# Minibinder design against a Sordariomycetes killer toxin Kp4 domain-containing protein

Target sequence: MRFTIFTTTLLAGLASADRFDCAGSGMCGSAINFVWDCDIAVSAVLIRNNDYNYGAAGSGKHDSAQRGRCKIFIAGPQDCIRTGNQMWNNYQEIRRHGCARCGSKHWGMDNTCRTTVNYVS

Starting binder sequence: LGLRLVGRMSPEQLRRFFERVKRSGDPDYYRAFLNQLADEAEPPAAREFYERYLPNDPLARAAMARLARR

Predicted starting complex, target first:
Amino acid sequence: MRFTIFTTTLLAGLASADRFDCAGSGMCGSAINFVWDCDIAVSAVLIRNNDYNYGAAGSGKHDSAQRGRCKIFIAGPQDCIRTGNQMWNNYQEIRRHGCARCGSKHWGMDNTCRTTVNYVS
Amino acid sequence: LGLRLVGRMSPEQLRRFFERVKRSGDPDYYRAFLNQLADEAEPPAAREFYERYLPNDPLARAAMARLARR
Repeated sequence: MRFTIFTTTLLAGLASADRFDCAGSGMCGSAINFVWDCDIAVSAVLIRNNDYNYGAAGSGKHDSAQRGRCKIFIAGPQDCIRTGNQMWNNYQEIRRHGCARCGSKHWGMDNTCRTTVNYVS
Repeated sequence: LGLRLVGRMSPEQLRRFFERVKRSGDPDYYRAFLNQLADEAEPPAAREFYERYLPNDPLARAAMARLARR
């Protein structure tokens, strides 16, 4: 007897791929030093200890990292939680996707969670 | 552009960029540079930079510890 197991591998490509968008505030395109501030927020203000987690509102986790008008944060249901290392990686992915200013990576079940870099007043 | 390119800079470009970072007087920019170097540069190149220019800097030592775990 052999296996029919190989049919189970056919669903690998059906898992929701993480989705990106470059949406954000209208000020994303015009804010002075915005991308520079984002790079600093991600590289210096994010805390990347193993026990330092960020999360959406209601998660009980840390809120965001911000420099100037640039903020990186998590949004979605209250169980949307990422480490600072995961947020750092998400930021790199957002930039590699082609978002020059603001943008989001959507993740989790049905892409209901997101890591977002945006302008804040 | 600068910080995100740190991993692709030559040693001389890194030295000149670091002089800009020091001149800024901005402690977050300083920390961001050290962290970006640890995250993106080739490990031997990053380690040599820290040892050559920052042998006694506690922030460089912390960044180098993270580099070793990469």

All structures here are computed, and every change in binding is a prediction rather than a measurement.

## 1. L3→E/D39→S

In the starting binder, which serves as the first template, L3 rests against target D39, while the binder's own D39 forms a salt bridge with target R48 and touches target W88. Judged against the template, the variant's predicted hold on the target is looser. No reliable bound structure emerges. Placing an acid beside target D39 and removing the salt bridge could each be responsible.

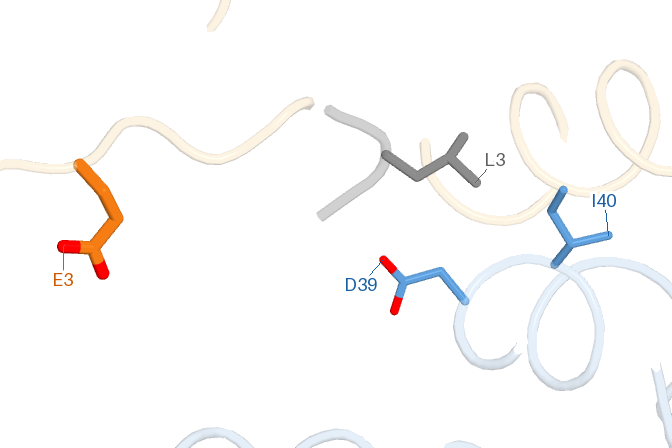
L3→E overlaid on the template's pose, with the old side chain gray, the new one orange, and target D39 and I40 blue. Dashes in these pictures mark polar contacts in a single prediction; a bond that most other predictions lack is treated as absent in the text.

## 2. A32→P/N35→S/D39→G/E51→N

On binder helix 3, A32 touches target I40 and S43, N35 hydrogen-bonds to the S43 backbone, and D39 meets target R48 and W88. E51, on helix 4, has no lasting contact. Of the two designs, the template is the better predicted binder. The variant cannot be placed with certainty, perhaps because proline and glycine both tend to destabilize a helix.

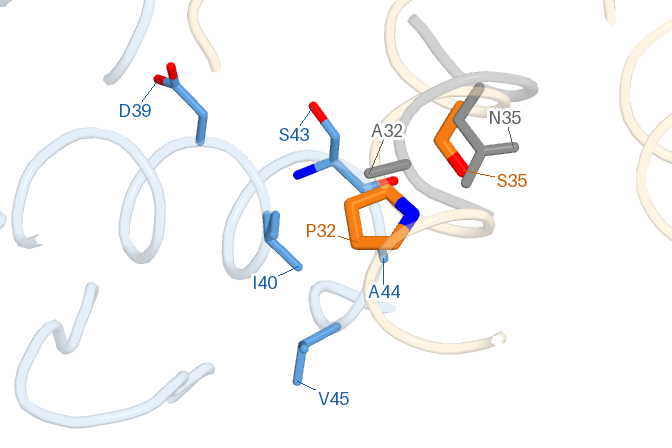
A32→P/N35→S overlaid on the template's pose, with target D39, I40, S43, A44 and V45.

## 3. D28→N/D39→A

Binder D28 and D39, both on helix 3, form salt bridges with target R67 and R48, respectively. Predicted binding after these mutations is reduced. The new contacts are uncertain, but neutralizing both acids plausibly spoils the charge match with the target's arginines.

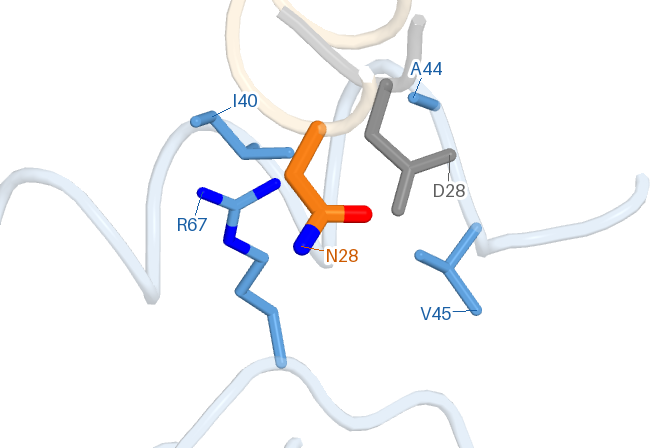
D28→N overlaid on the template's pose, with target I40, A44, V45 and R67.

## 4. D26→A/R31→L/A32→I/E40→N

Binder loop residue D26 pairs with target R67. On helix 3, R31 touches target A44, A32 touches target I40 and S43, and E40 lies against target W88. The variant is expected to bind worse. It has no dependable docked structure. Lost negative charge or crowding at position 32 may contribute, though the effects cannot be separated.

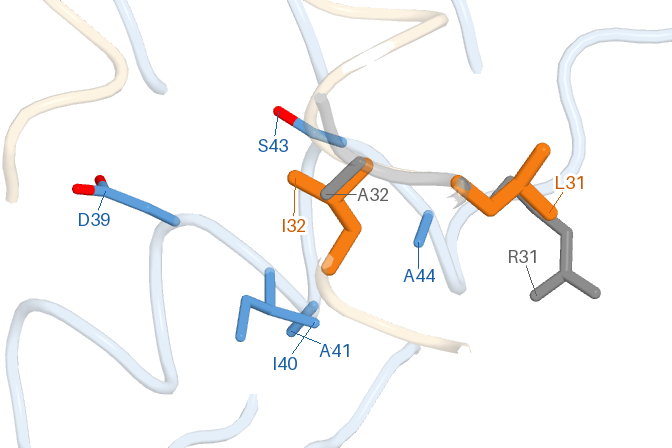
R31→L/A32→I overlaid on the template's pose, with target D39, I40, A41, S43 and A44.

## 5. Y29→F/A32→L

On binder helix 3, Y29 lies against target W36 and I40, and A32 against target I40 and S43. The variant's modelled grip is looser than the template's. Its placement is unclear. Phenylalanine keeps the ring but lacks the hydrogen-bonding hydroxyl, and leucine may be too large for the space alanine fills.

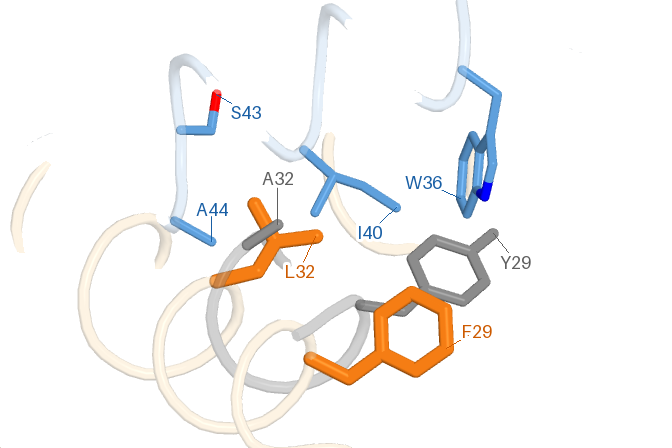
Y29→F/A32→L, with target W36, I40, S43 and A44.

## 6. R4→Y

R4, on binder helix 1, forms a salt bridge with target D39 but also sits near the positive charge of target R95. Between template and variant, the prediction favors the variant, which becomes the template.

Y4 lies against target R95. The binder's L3 backbone gains a hydrogen bond to target D39, and target W36 gains a contact with binder S24 and a hydrogen bond with binder D26. Binder R31 and A32 ease away from target A44 and I40, respectively. Replacing charge repulsion with an aromatic surface for the arginine probably outweighs the lost salt bridge.

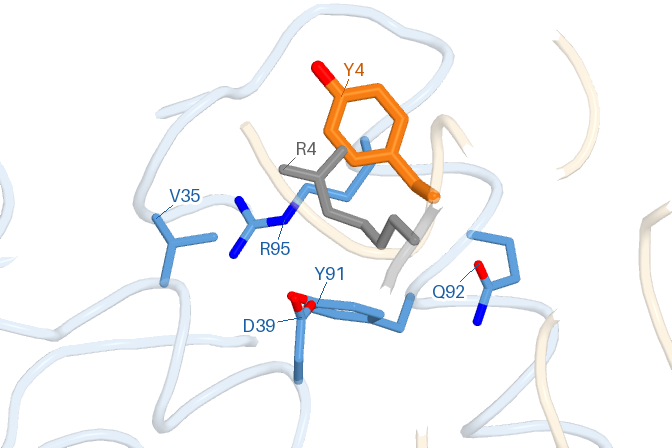
R4→Y, with target V35, D39, Y91, Q92 and R95.

## 7. L1→M

L1, at the binder's N-terminus, only grazes target V35. Computed binding after the mutation is essentially unchanged, and the template keeps leucine. M1 makes no persistent contact, which suggests that this position contributes little.

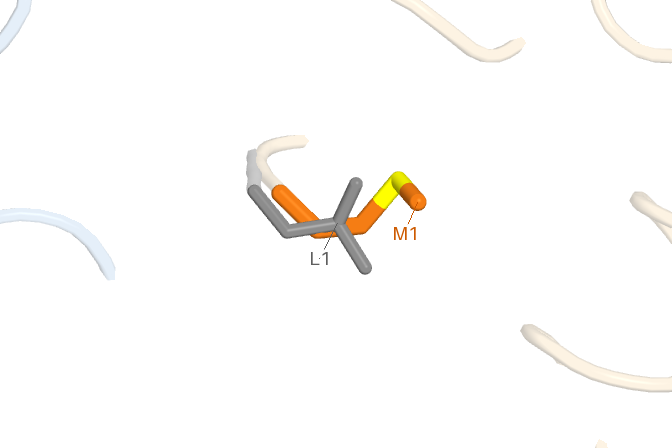
L1→M, with no target residue near enough to draw.

## 8. L3→Y/D26→W/D28→E/Y29→L

The binder's L3 backbone and Y29 both hydrogen-bond to target D39, and Y29 also touches target W36 and I40. Binder D26 hydrogen-bonds to target W36, and D28 pairs with target R67. The variant is predicted to bind far worse. No trustworthy complex results. Bulky rings at positions 3 and 26, a longer acid at 28 and a missing ring at 29 could all disturb this closely fitted patch.

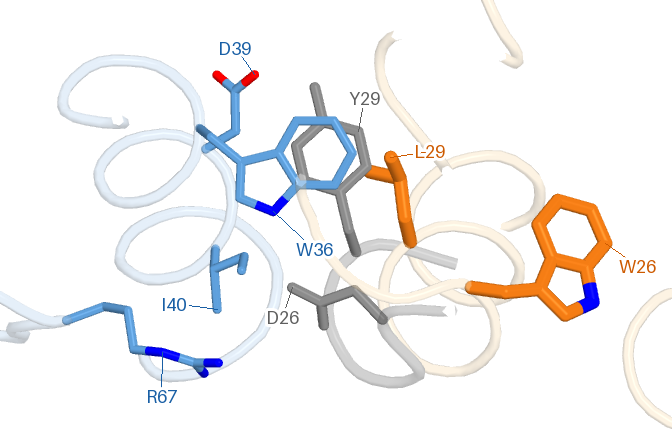
D26→W/Y29→L overlaid on the template's pose, with target W36, D39, I40 and R67.

## 9. Y4→H/A32→T/D39→Y/R66→D

Binder Y4 touches target R95, A32 touches target S43, and D39 engages target R48 and W88. R66, on binder helix 5, sits near the like-charged R48. Compared with the template, the variant's predicted hold is much looser. Its contacts cannot be assigned. An acid at 66 should suit R48, but any benefit is apparently overwhelmed by the other mutations, which remove a salt bridge, shrink the ring at 4 and add a branched side chain at 32.

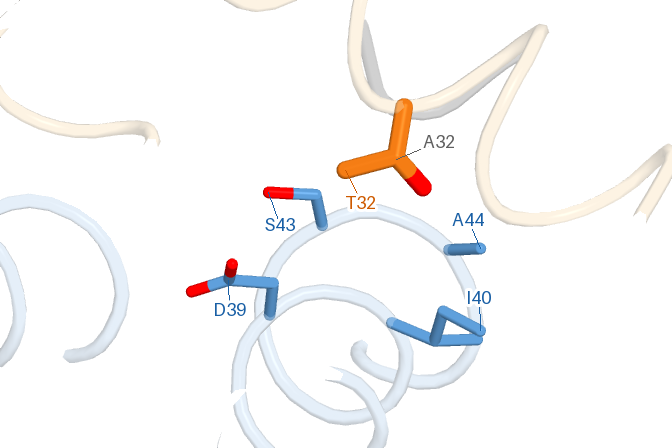
A32→T, with target D39, I40, S43 and A44.

## 10. L3→G/R8→P

On binder helix 1, L3 holds target D39 through packing and a backbone hydrogen bond, while R8 lies near target R96, another positive charge. Of the two designs, the template is by far the better predicted binder. The variant finds no convincing position on the target. Although it removes a repulsion, glycine and proline may unravel the helix that presents Y4.

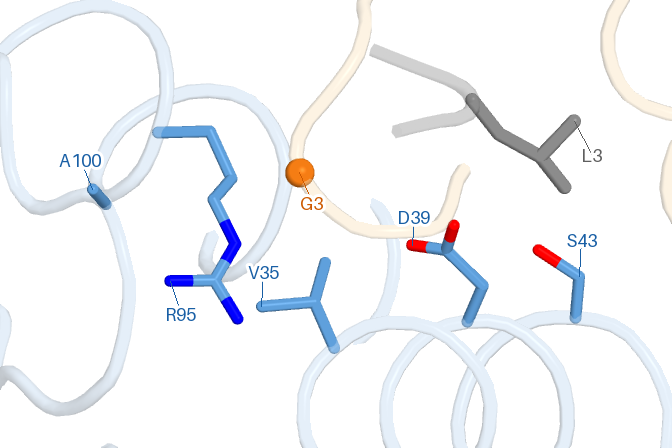
L3→G overlaid on the template's pose, with target V35, D39, S43, R95 and A100.

## 11. Y4→L/R31→V/D39→N/E40→Y

Binder Y4 rests on target R95, and R31 brushes target A44. Binder D39 and E40 both touch target W88 and form salt bridges with target R48 and R96, respectively. Modelled binding after these mutations is reduced. The bound arrangement is uncertain, but losing both acids and the ring at position 4 probably leaves the target's arginines poorly partnered.

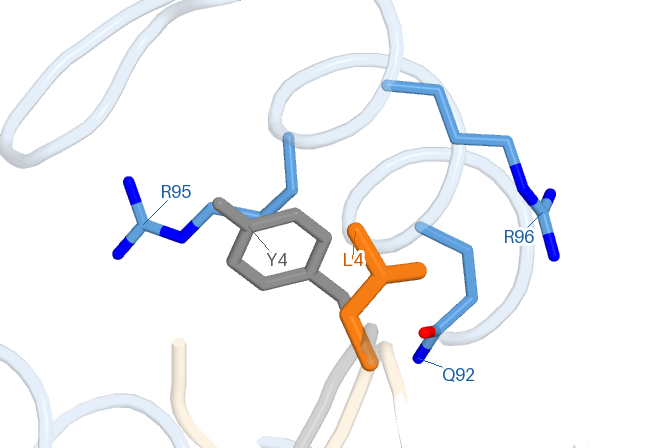
Y4→L, with target Q92, R95 and R96.

## 12. R20→Q/Y29→L

R20, on binder helix 2, touches target W36. Binder Y29 lies across target W36, D39 and I40 and hydrogen-bonds to that aspartate. The variant is expected to bind much worse. It yields no reliable complex. Leucine supplies neither tyrosine's flat ring nor its hydroxyl, making it a likely cause, although R20→Q may share the blame.

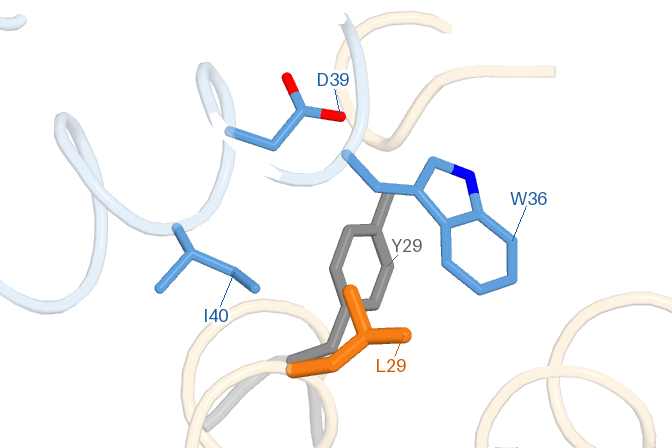
Y29→L, with target W36, D39 and I40.

## 13. F18→Y/P55→K

Neither F18, on binder helix 2, nor P55, in a binder loop, makes lasting contact with the target. Judged against the template, the variant's predicted hold is firmer, and both mutations are carried forward. Y18 and K55 also stay off the interface, so the contacts do not explain the gain. An effect on the binder's own fold is possible.

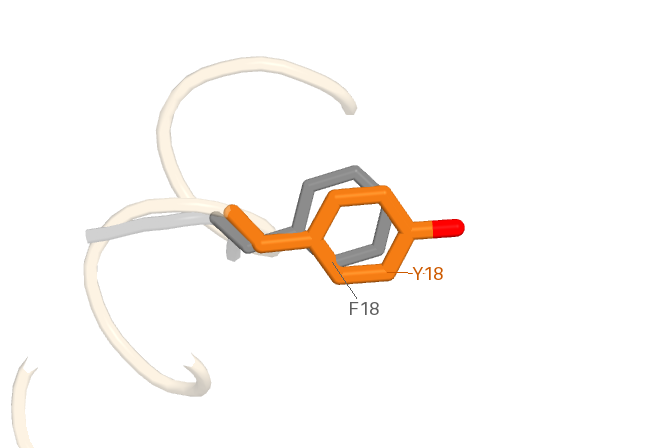
F18→Y, with no target residue near enough to draw.

## 14. V6→L/E12→D/P43→A/R66→A

Binder V6 (helix 1), E12 (helix 2) and P43 (a loop) have no persistent target contacts, while R66 sits near target R48. Of the two designs, the variant is the better predicted binder by a wide margin, and it becomes the template.

None of the new residues holds a contact with the target, and binder D26 and E40 lose their packing against target W36 and W88, respectively. Relief of the repulsion between R66 and R48 is a plausible explanation, but the other mutations may also help through the fold.

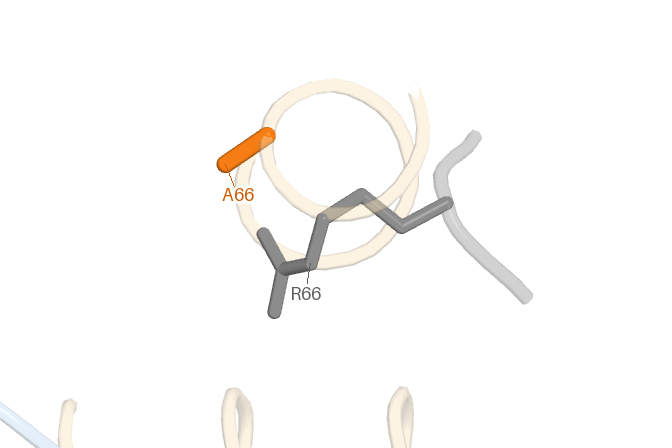
R66→A with the earlier binder overlaid on the new pose and no target residue near enough to draw.

## 15. A32→R/E40→I

On binder helix 3, A32 sits against target S43, and E40 forms a salt bridge with target R96. Predicted binding after these mutations is sharply reduced. The variant cannot be docked with confidence. Arginine probably crowds position 32 and brings positive charge to an arginine-rich surface, while isoleucine cannot keep the salt bridge.

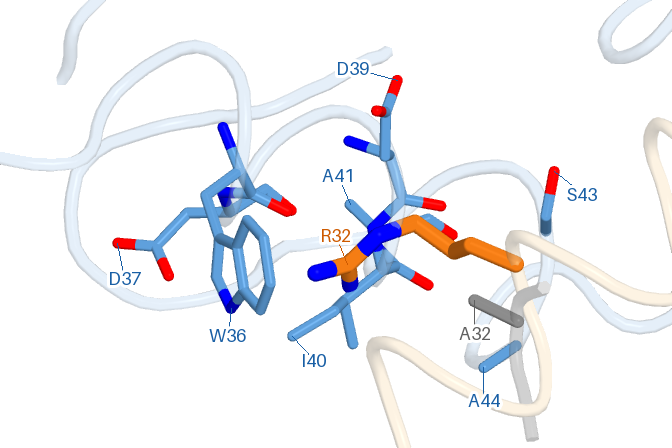
A32→R overlaid on the template's pose, with target W36, D37, D39, I40, A41, S43 and A44.

## 16. Y4→Q

Y4, on binder helix 1, lies against target R95 and R96. The variant is predicted to bind far worse. Q4 still touches R95 but no longer R96, and the binder's L3 backbone loses its hydrogen bond to target D39. Since glutamine is also neutral, avoiding positive charge seems insufficient here: the broad tyrosine ring probably helps seat helix 1.

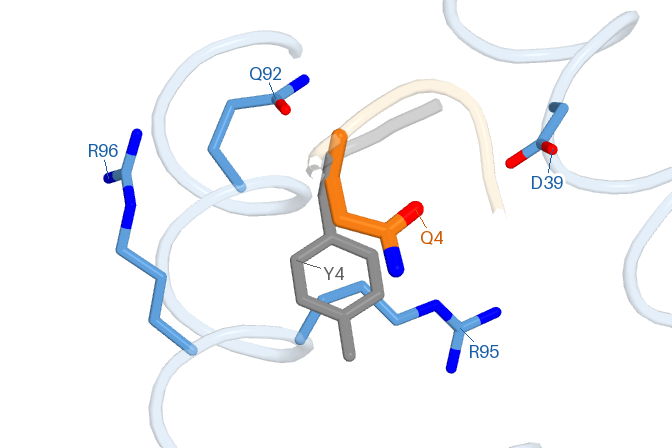
Y4→Q, with target D39, Q92, R95 and R96.

## Final design

The best design is variant 14, which carries R4→Y/V6→L/E12→D/F18→Y/P43→A/P55→K/R66→A. It is predicted to bind far better than the starting binder, and its interface is modelled with confidence.

Final sequence: LGLYLLGRMSPDQLRRFYERVKRSGDPDYYRAFLNQLADEAEAPAAREFYERYLKNDPLARAAMAALARR

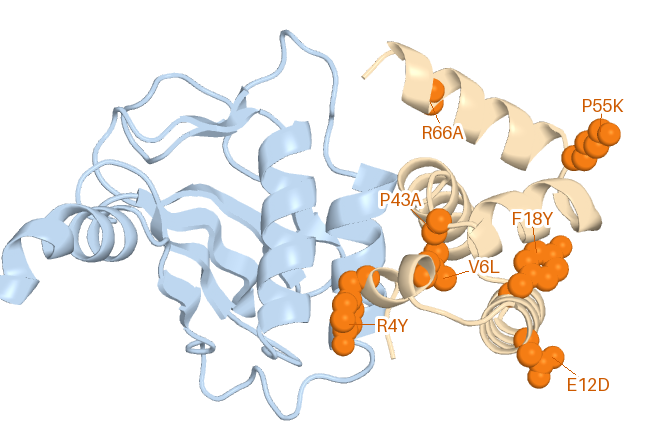
The final complex, with the target pale blue, the binder pale orange and side chains that differ from the start as orange spheres.

## What the target wants from a binder

The predictions favor tyrosine at binder position 4, against target R95 and R96, the preference best supported by single mutations. Beside it, the L3 backbone hydrogen-bonds to target D39.

Binder helix 3 carries most of the interface, though its preferences are inferred from combined mutations. The favored pattern has acids at 28, 39 and 40 facing target R67, R48 and R96, tyrosine at 29 across target W36, D39 and I40, and a small alanine at 32 against target S43. Polar binder side chains add hydrogen bonds: D26 to target W36, N35 to the target's S43 backbone, and Q36, which is never varied, to target S43, W88 and Q92.

The predictions disfavor variants that remove those acids, enlarge position 32, replace either interface tyrosine, or put glycine or proline into the contacting helices. Positive charge near the target's arginines also appears best avoided at binder positions 4 and 66, although the final design retains it at R8 and R70.